The target is a putative pterin-4-alpha-carbinolamine dehydratase from an unclassified Limnohabitans.

Target sequence: MSNDLLSTDQVEDCLKNLHQWTCNFSDLYISKVWRFESYQTAIAMLVKVSELADRQNHHPEITSSYTQVRIKLWTHDAQGLTRKDFELAKAIDQLVEQEFLPTK

Starting nanobody, numbered sequentially along the chain: QVQLVESGGGLVQAGGSLRLSCAASGATFSLNAWTWFRQAPGKEREFVAAVNWDESSTTYLPSVKGRFTISRDNAKNTVYLQMSSLKPEDTAVYYCGGARTNVDPDDFLILYWGQGTQVTVSS

Predicted complex (target, then binder):
């Protein structure tokens, strides 16, 4: 079942609970870019993100360029942003923090 | 902290023009983009226009493209929205937003909002 589209105010509130995600307000998607120490680390991160996406049944657009990974999230059926986008974004942030970044 | 103050709103006949201003004060060095949003009564706030610091990236709501122009005056820490060919559906409170971009210059995290300025377009 599709989630309701989030308002601009709701998107802003959700963004404040994430780390360094930004929103394209014209095309209605959120995105974030990571740069890793090696190509193999970037690919390993991408593989782990794909597992999260399957578990949540919600799949991002992923762009991989050498050590850089860009992830864009939106809900196609809603033609914009829903809570599913922010749930996955939060899970991705947690994954990277726990498995791909050393001690804080 | 950054404070944003909009001005230039008012009542205008359809087909007319207005120029909105948004003056920024405070520690604006944390911002690299400026936005305009609007909110009509009973509707959600919607994106209107944005410009980044280097002015090479501007984005417009499709229904205002060609009628509205966003611009900056770096010396005055001011962003403008020149509105022309105004229509009754442009009636709204217009909000200036101070933002940061990430890697994509069209993607924003909006950090500060102004109080808004009313624009009313009569038929």
């Amino acid at each position: 079942m599709s989630n309701d589209l989030l308002s601009t105010d709701q998107v802003e509130d959700c963004l404040k609970n994430l780390h360094q995600w930004t929103c394209n307000f014209s095309d209605l998607y959120i995105s974030k870019v990571w740069r890793f120490e090696s190509y193999q680390t970037a690919i390993a991160m991408l593989v782990k993100v794909s597992e999260l996406a399957d578990r949540q049944n919600h799949h991002p657009e992923i762009t991989s360029s050498y050590t850089q990974v860009r992830i864009k999230l939106w809900t196609h059926d809603a033609q914009g942003l829903t809570r599913k986008d922010f749930e996955l974004a939060k899970a991705i942030d947690q994954l990277v923090e726990q498995e791909f970044l050393p001690t804080k | 902290q950054v404070q944003l103050v909009e001005s230039g709103g008012g009542l205008v006949q359809a087909g007319g023009s207005l120029r909105l201003s948004c003056a920024a004060s405070g520690a604006t060095f944390s911002l690299n983009a400026w936005t305009w949003f609007r909110q009509a009564p009973g509707k959600e706030r919607e994106f209107v226009a944005a410009v980044n610091w280097d002015e090479s990236s501007t984005t417009y709501l499709p229904s205002v493209k060609g009628r509205f122009t966003i611009s900056r005056d770096n010396a005055k820490n001011t962003v403008y929205l020149q509105m022309s060919s105004l229509k009754p559906e442009d009636t709204a409170v217009y909000y200036c937003g101070g933002a940061r971009t990430n890697v994509d210059p069209d993607d924003f995290l909006i950090l500060y909002w102004g109080q808004g300025t009313q624009v009313t377009v009569s038929s």

Every structure and outcome here is a computed view of the interface, not a laboratory measurement.

## Design 1: N102R+D107W

Our reference, the best design so far, is the starting nanobody. In its CDR3 loop, Asn102 grazes target Gln20 and Thr22. Asp107 rests against target Thr22, Cys23 and Tyr29, hydrogen-bonds to Asn24, Tyr29 and Ser31, and forms a salt bridge with Arg70. Is predicted binding weaker or stronger with N102R+D107W?

Much weaker, and no reliable pose emerges. Tryptophan probably cannot replace a carboxylate in this polar site, though Arg102 may contribute too.

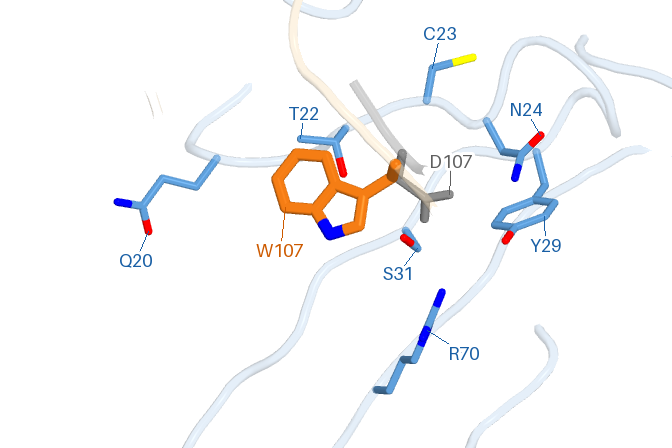
D107W overlaid on the reference pose near target Asn24, Ser31 and Arg70, with the old side chain gray, the new orange and the target blue. The close-ups each come from a single predicted structure, whose polar contacts are dashed; the description keeps to bonds found in a majority of the models.

## Design 2: D104S+D106E

The binder's Asp104 lies against target Arg70 and pairs with its charge, while Asp106 brushes target Cys23 and Asn24. Does D104S+D106E make a better predicted binder than the reference?

No, a poorer one, with an uncertain pose. Serine gives up the salt bridge without offering much surface in return, a plausible cost that we cannot separate from lengthening residue 106.

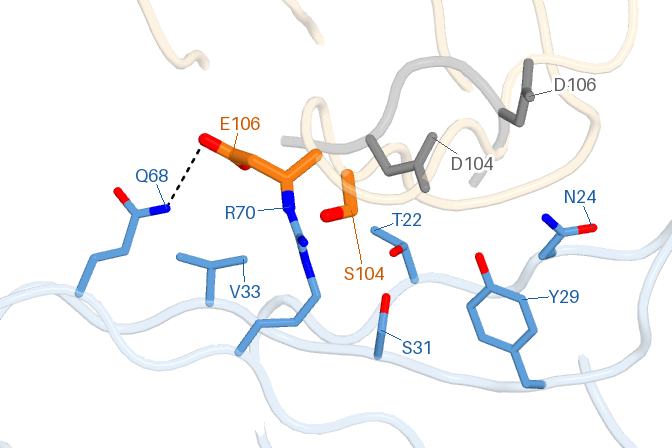
D104S+D106E near target Asn24, Tyr29 and Arg70.

## Design 3: D107P+I110R

Asp107 anchors the binder's polar network, and Ile110 sits against target Glu12 and Phe25. Would D107P+I110R be worth keeping?

No, predicted binding declines sharply, and the binder cannot be placed confidently. Proline removes the carboxylate and constrains the backbone, while arginine puts charge beside an aromatic ring. Either could be responsible.

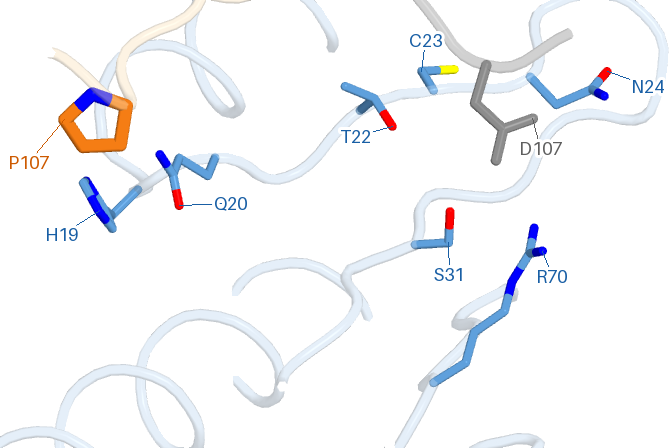
D107P overlaid on the reference pose near target Asn24, Ser31 and Arg70.

## Design 4: D106H+I110F

Here the binder's lightly engaged Asp106 changes along with Ile110, the neighbor of target Glu12 and Phe25. Is the D106H+I110F variant predicted to bind more strongly?

No, far more weakly, without a dependable pose. Phenylalanine keeps position 110 hydrophobic, so shape may matter there, unless the histidine is to blame.

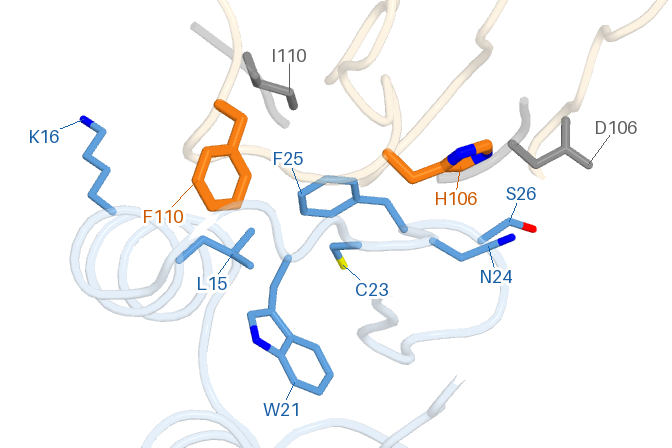
D106H+I110F overlaid on the reference pose near target Leu15, Asn24 and Phe25.

## Design 5: N102Y+D104E+F108T

The binder's Asn102 skims target Gln20 and Thr22, and Asp104 pairs with target Arg70. Phe108 lies against target Phe25 and makes a backbone-to-backbone hydrogen bond with Cys23. With N102Y+D104E+F108T, would predicted binding stay the same?

No, it would fall steeply, and the pose becomes unreliable. Glutamate preserves the charge at 104, whereas threonine removes the ring at 108, making the latter a likely but unproven cause.

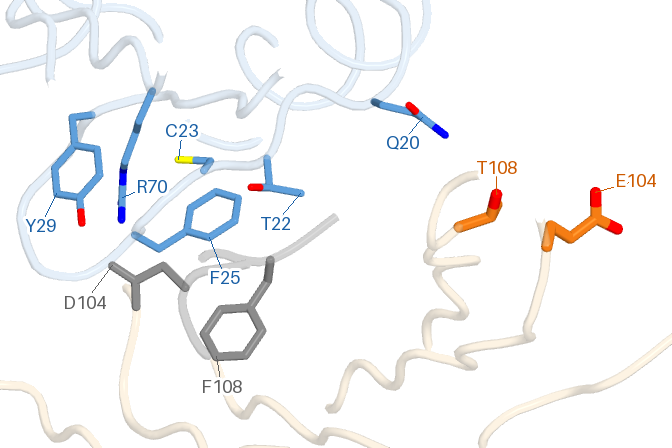
D104E and F108T overlaid on the reference pose near target Cys23, Phe25 and Arg70.

## Design 6: V103I+L109K+I110F

These hydrophobic CDR3 residues each have target partners: Val103 meets Val33, Leu109 meets Leu15, and Ile110 meets Glu12 and Phe25. Weaker or stronger with V103I+L109K+I110F?

Weaker, by prediction, with no trustworthy pose. Lysine's charge may suit target Leu15 poorly, and I110F appears in a second setback, though again in company.

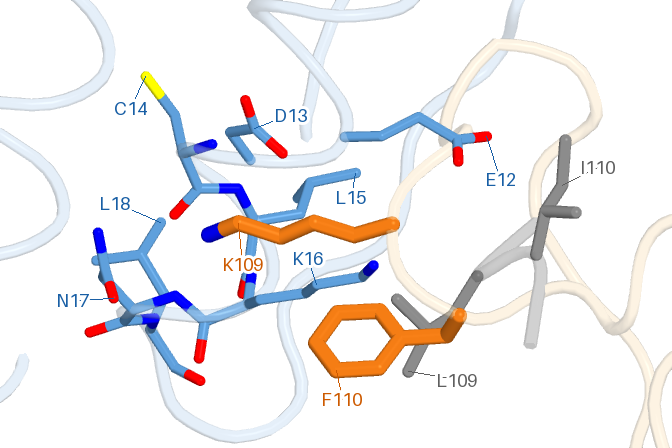
L109K+I110F overlaid on the reference pose near target Glu12, Leu15 and Lys16.

## Design 7: A33V+N52S

Neither the binder's Ala33, in CDR1, nor its Asn52, in CDR2, touches the target consistently. Is A33V+N52S a better predicted binder than the reference?

Yes, and it becomes the reference. The new residues make no lasting target contact either, and Asp104 even loses its packing against target Arg70, keeping the salt bridge. The contacts do not explain this gain; an indirect effect on loop shape is one possibility.

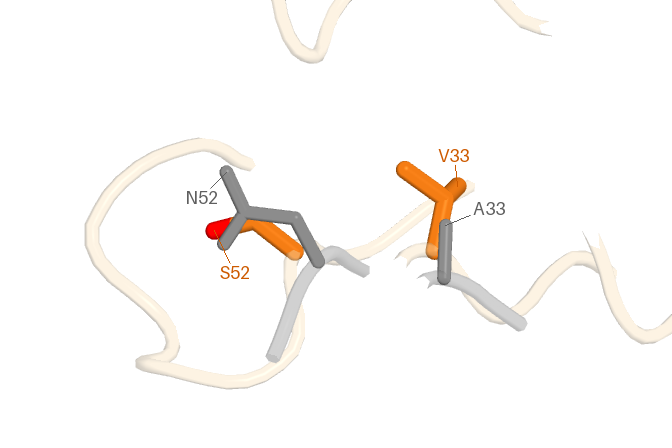
A33V+N52S, with no target residue close enough to draw.

## Design 8: R100G+F108L

Back in CDR3, Arg100 only grazes target Thr22, while Phe108 engages target Cys23 and Phe25. If we adopted R100G+F108L, would it help?

No, predicted binding drops greatly, and no clear pose remains. Leucine is hydrophobic but lacks the flat ring that seems to suit target Phe25. Glycine might also loosen the loop.

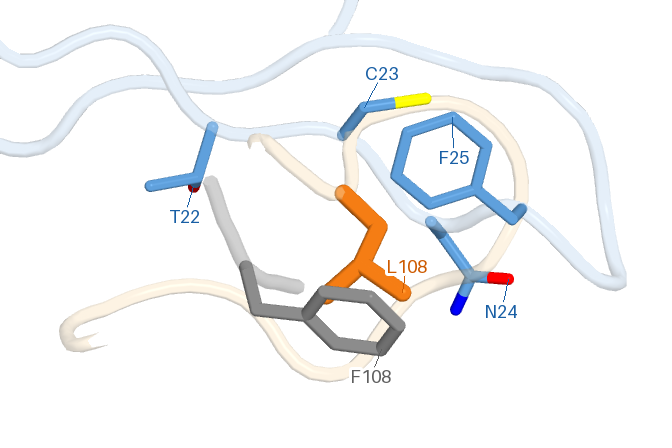
F108L overlaid on the reference pose near target Cys23 and Phe25.

## Design 9: D106Y+F108R

In the current reference, Asp106 makes a backbone hydrogen bond to target Asn24, and Phe108 still leans on target Phe25. Is D106Y+F108R stronger in the prediction?

No, much weaker, with the placement in doubt. Arginine brings charge to an aromatic contact, a likely mismatch, although tyrosine's share is unknown.

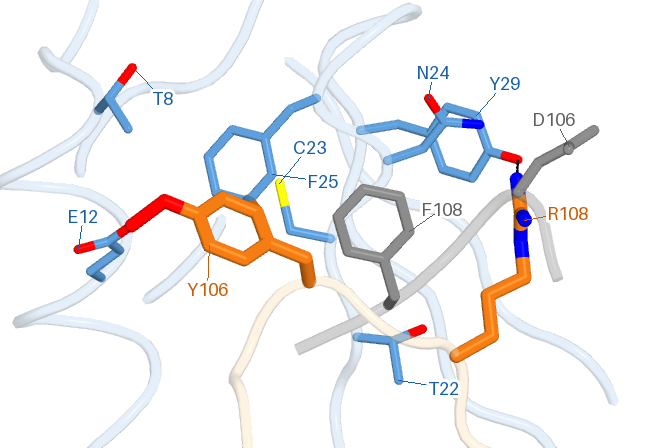
D106Y+F108R near target Cys23, Asn24 and Phe25.

## Design 10: D106F+L109V

The binder's Asp106 bonds through its backbone to target Asn24, and Leu109 nestles against target Leu15. If D106F+L109V were the only difference, would predicted binding remain the same?

Yes, about the same, so the reference stands. Phe106 keeps the hydrogen bond, which needs no particular side chain, and the shorter Val109 just brushes target Leu15 and Thr22. Since a ring can fit at 106, F108R looks more suspect in the previous design.

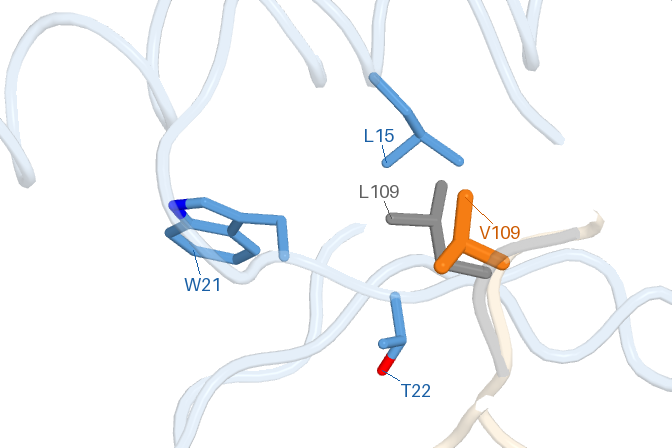
L109V near target Leu15, Trp21 and Thr22.

## Design 11: R100L+L109Y

The binder's Arg100 has only a glancing contact with target Thr22, and Leu109 rests on target Leu15. Which way does R100L+L109Y move predicted binding?

Far downward, leaving no convincing pose. Tyrosine may be too large where leucine and valine fit. Alternatively, Arg100 may support the loop, since both designs replacing it fare badly.

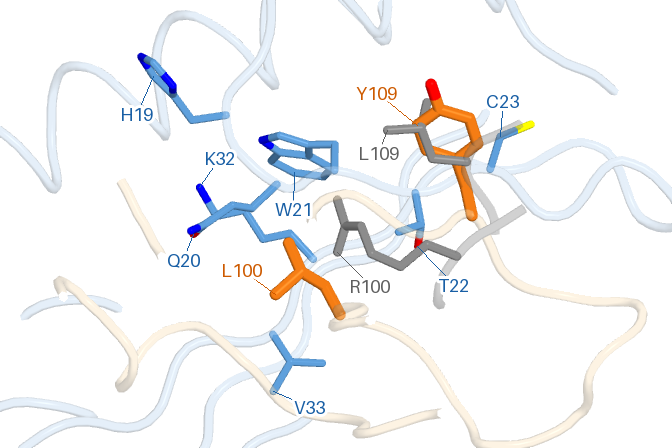
R100L+L109Y near target Gln20, Trp21 and Thr22.

## Design 12: D106E+F108W+L109D

The binder's Asp106, Phe108 and Leu109 follow the target surface from Asn24, past Cys23 and Phe25, to Leu15. Does D106E+F108W+L109D give us a better predicted binder?

No, a far poorer one, whose pose is unresolved. Tryptophan stays aromatic but may crowd the site, and aspartate places charge against a hydrophobic partner. We cannot divide the blame.

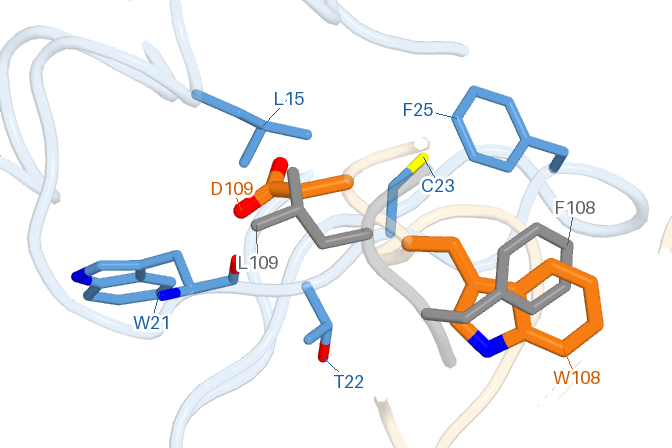
F108W+L109D overlaid on the reference pose near target Leu15, Cys23 and Phe25.

## Design 13: N102G+L109V

The binder's Asn102 now only skims target Gln20, while Leu109 contacts target Leu15. Is N102G+L109V worth adopting?

Yes, predicted binding improves, and this becomes the reference. Gly102 lightly touches target Thr22, and Val109 now packs against that threonine instead of Leu15. Glycine may let the loop settle differently. L109V brought no net gain alongside D106F, so we cannot credit valine alone.

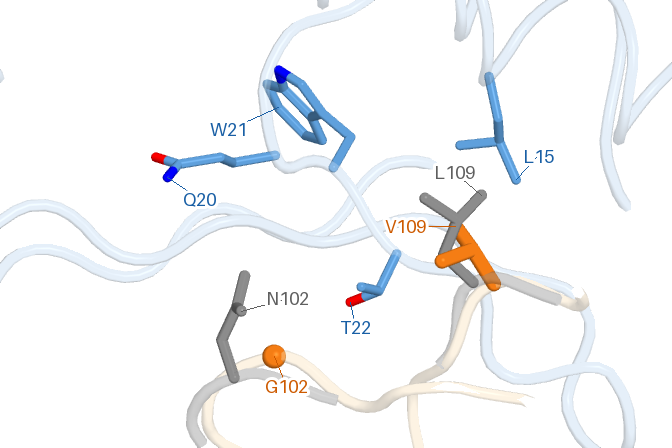
N102G+L109V near target Leu15, Gln20 and Thr22.

## Design 14: G102L+V103F+D104N

The binder's Gly102 brushes target Thr22, Val103 sits on target Val33, and Asp104 pairs with target Arg70. Is G102L+V103F+D104N expected to bind more strongly?

No, far more weakly, and the pose cannot be trusted. Phenylalanine may overfill the space beside target Val33, while asparagine surrenders the salt bridge without adding packing surface. Leucine's effect is unknown.

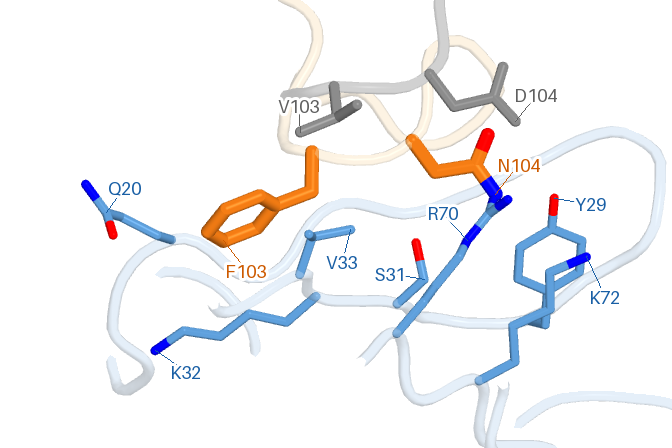
V103F+D104N overlaid on the reference pose near target Val33 and Arg70.

## Design 15: G102N+D106L+F108A

The binder's Gly102 lies near target Thr22, Asp106 bonds to target Asn24, and Phe108 holds target Cys23 and Phe25. Would G102N+D106L+F108A leave predicted binding unchanged?

No, it would decrease greatly, with no settled pose. Asparagine has already been tolerated at 102, as has a hydrophobic residue at 106, so suspicion falls mainly on losing the ring at 108.

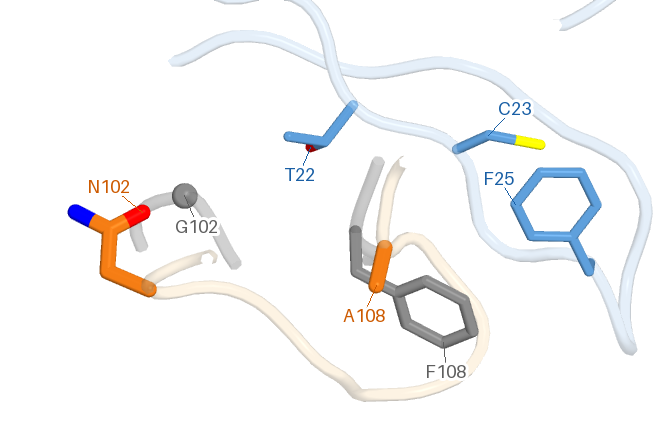
G102N and F108A overlaid on the reference pose near target Thr22, Cys23 and Phe25.

## Design 16: G102Y+D104F+D107E

The binder's Gly102 offers target Thr22 little. Asp104 and Asp107 both form salt bridges with target Arg70, and Asp107 also hydrogen-bonds to target Asn24, Tyr29 and Ser31. Weaker or stronger with G102Y+D104F+D107E?

Stronger in the prediction, giving us a new reference. Tyr102 packs against target Gln20 and Thr22. Phe104 trades the salt bridge for packing on Arg70, perhaps a cation–π interaction. Glu107 keeps its links to Tyr29, Ser31 and Arg70 but releases Asn24, which gains a hydrogen bond from the binder's Asp106. The rings probably add buried surface while the polar network survives, though no substitution is isolated.

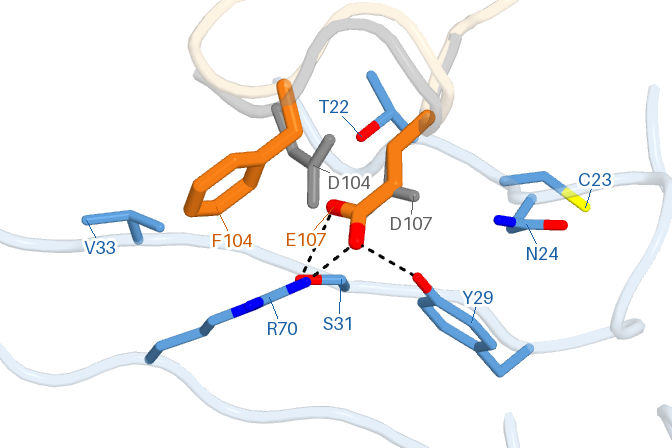
D104F+D107E near target Asn24, Tyr29, Ser31 and Arg70.

## Design 17: D106F+E107D

The binder's Asp106 now holds target Asn24 through both backbone and side chain, while Glu107 engages target Tyr29, Ser31 and Arg70. Does D106F+E107D make a better predicted binder?

No, a much poorer one, lacking a reliable pose. Both residues were acceptable in earlier settings, so context seems to matter. Phenylalanine cannot supply Asp106's added hydrogen bond, and the rearranged loop may need glutamate's reach.

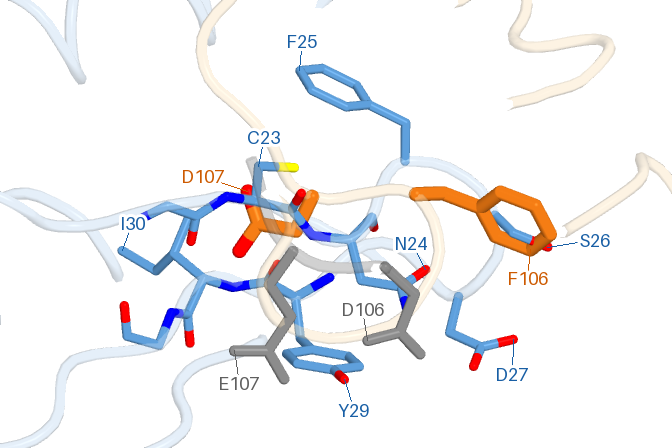
D106F+E107D overlaid on the reference pose near target Asn24, Tyr29 and Ser31.

## Design 18: Y102G+E107D

The binder's Tyr102 covers target Gln20 and Thr22, and Glu107 serves the polar site around target Arg70. Would Y102G+E107D be worth keeping?

No, predicted binding declines steeply. Gly102 merely grazes target Thr22. Asp107 regains target Asn24, Asp106 loses its added bond there, and Val109 shifts from target Leu15 to Thr22. This is simply design 13 plus D104F, so Phe104 alone seems insufficient: the gain probably requires Tyr102, Glu107 or both.

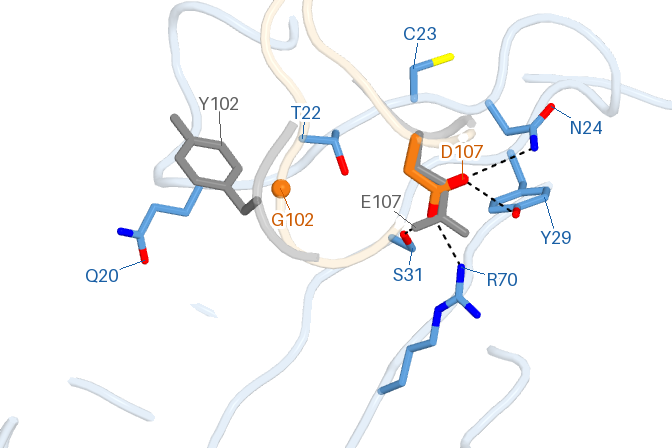
Y102G+E107D near target Thr22, Asn24 and Arg70.

## The resulting binder

Design 16 is the best overall, with a confidently modelled interface and far better predicted binding than the start. It carries A33V+N52S+N102Y+D104F+D107E+L109V.

Final sequence: QVQLVESGGGLVQAGGSLRLSCAASGATFSLNVWTWFRQAPGKEREFVAAVSWDESSTTYLPSVKGRFTISRDNAKNTVYLQMSSLKPEDTAVYYCGGARTYVFPDEFVILYWGQGTQVTVSS

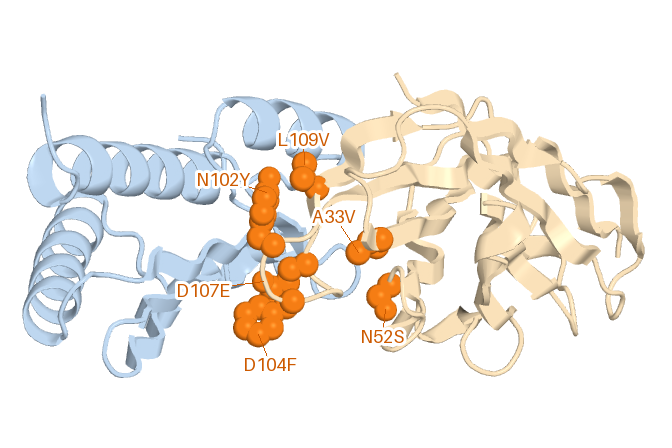
The final complex, with the target pale blue, the binder pale orange and side chains differing from the start as orange spheres.

So what does this target want? The predictions favor a CDR3 with a carboxylate at 107 for target Tyr29, Ser31 and Arg70, and phenylalanine at 108 against target Phe25, its backbone bonded to Cys23. The best combination joins Glu107 with Tyr102 over target Gln20 and Thr22, Phe104 against Arg70, and Asp106 at Asn24. Modest aliphatic side chains suit binder positions 103, 109 and 110, facing target Val33, Leu15 and Phe25 respectively.

The framework, never varied here, completes the interface: Phe37 and Phe47 flank target Phe25, Glu44 and Arg45 meet target Ser7 and Thr8, and Trp113 bonds to target Glu12. Val33 and Ser52 in the binder are favored as a pair, without direct contact.

Although the substitutions always come in groups, the predictions argue against losing the acid at 107, replacing Phe108 or Arg100, putting rings at 103, and putting charges or rings at 109 and 110.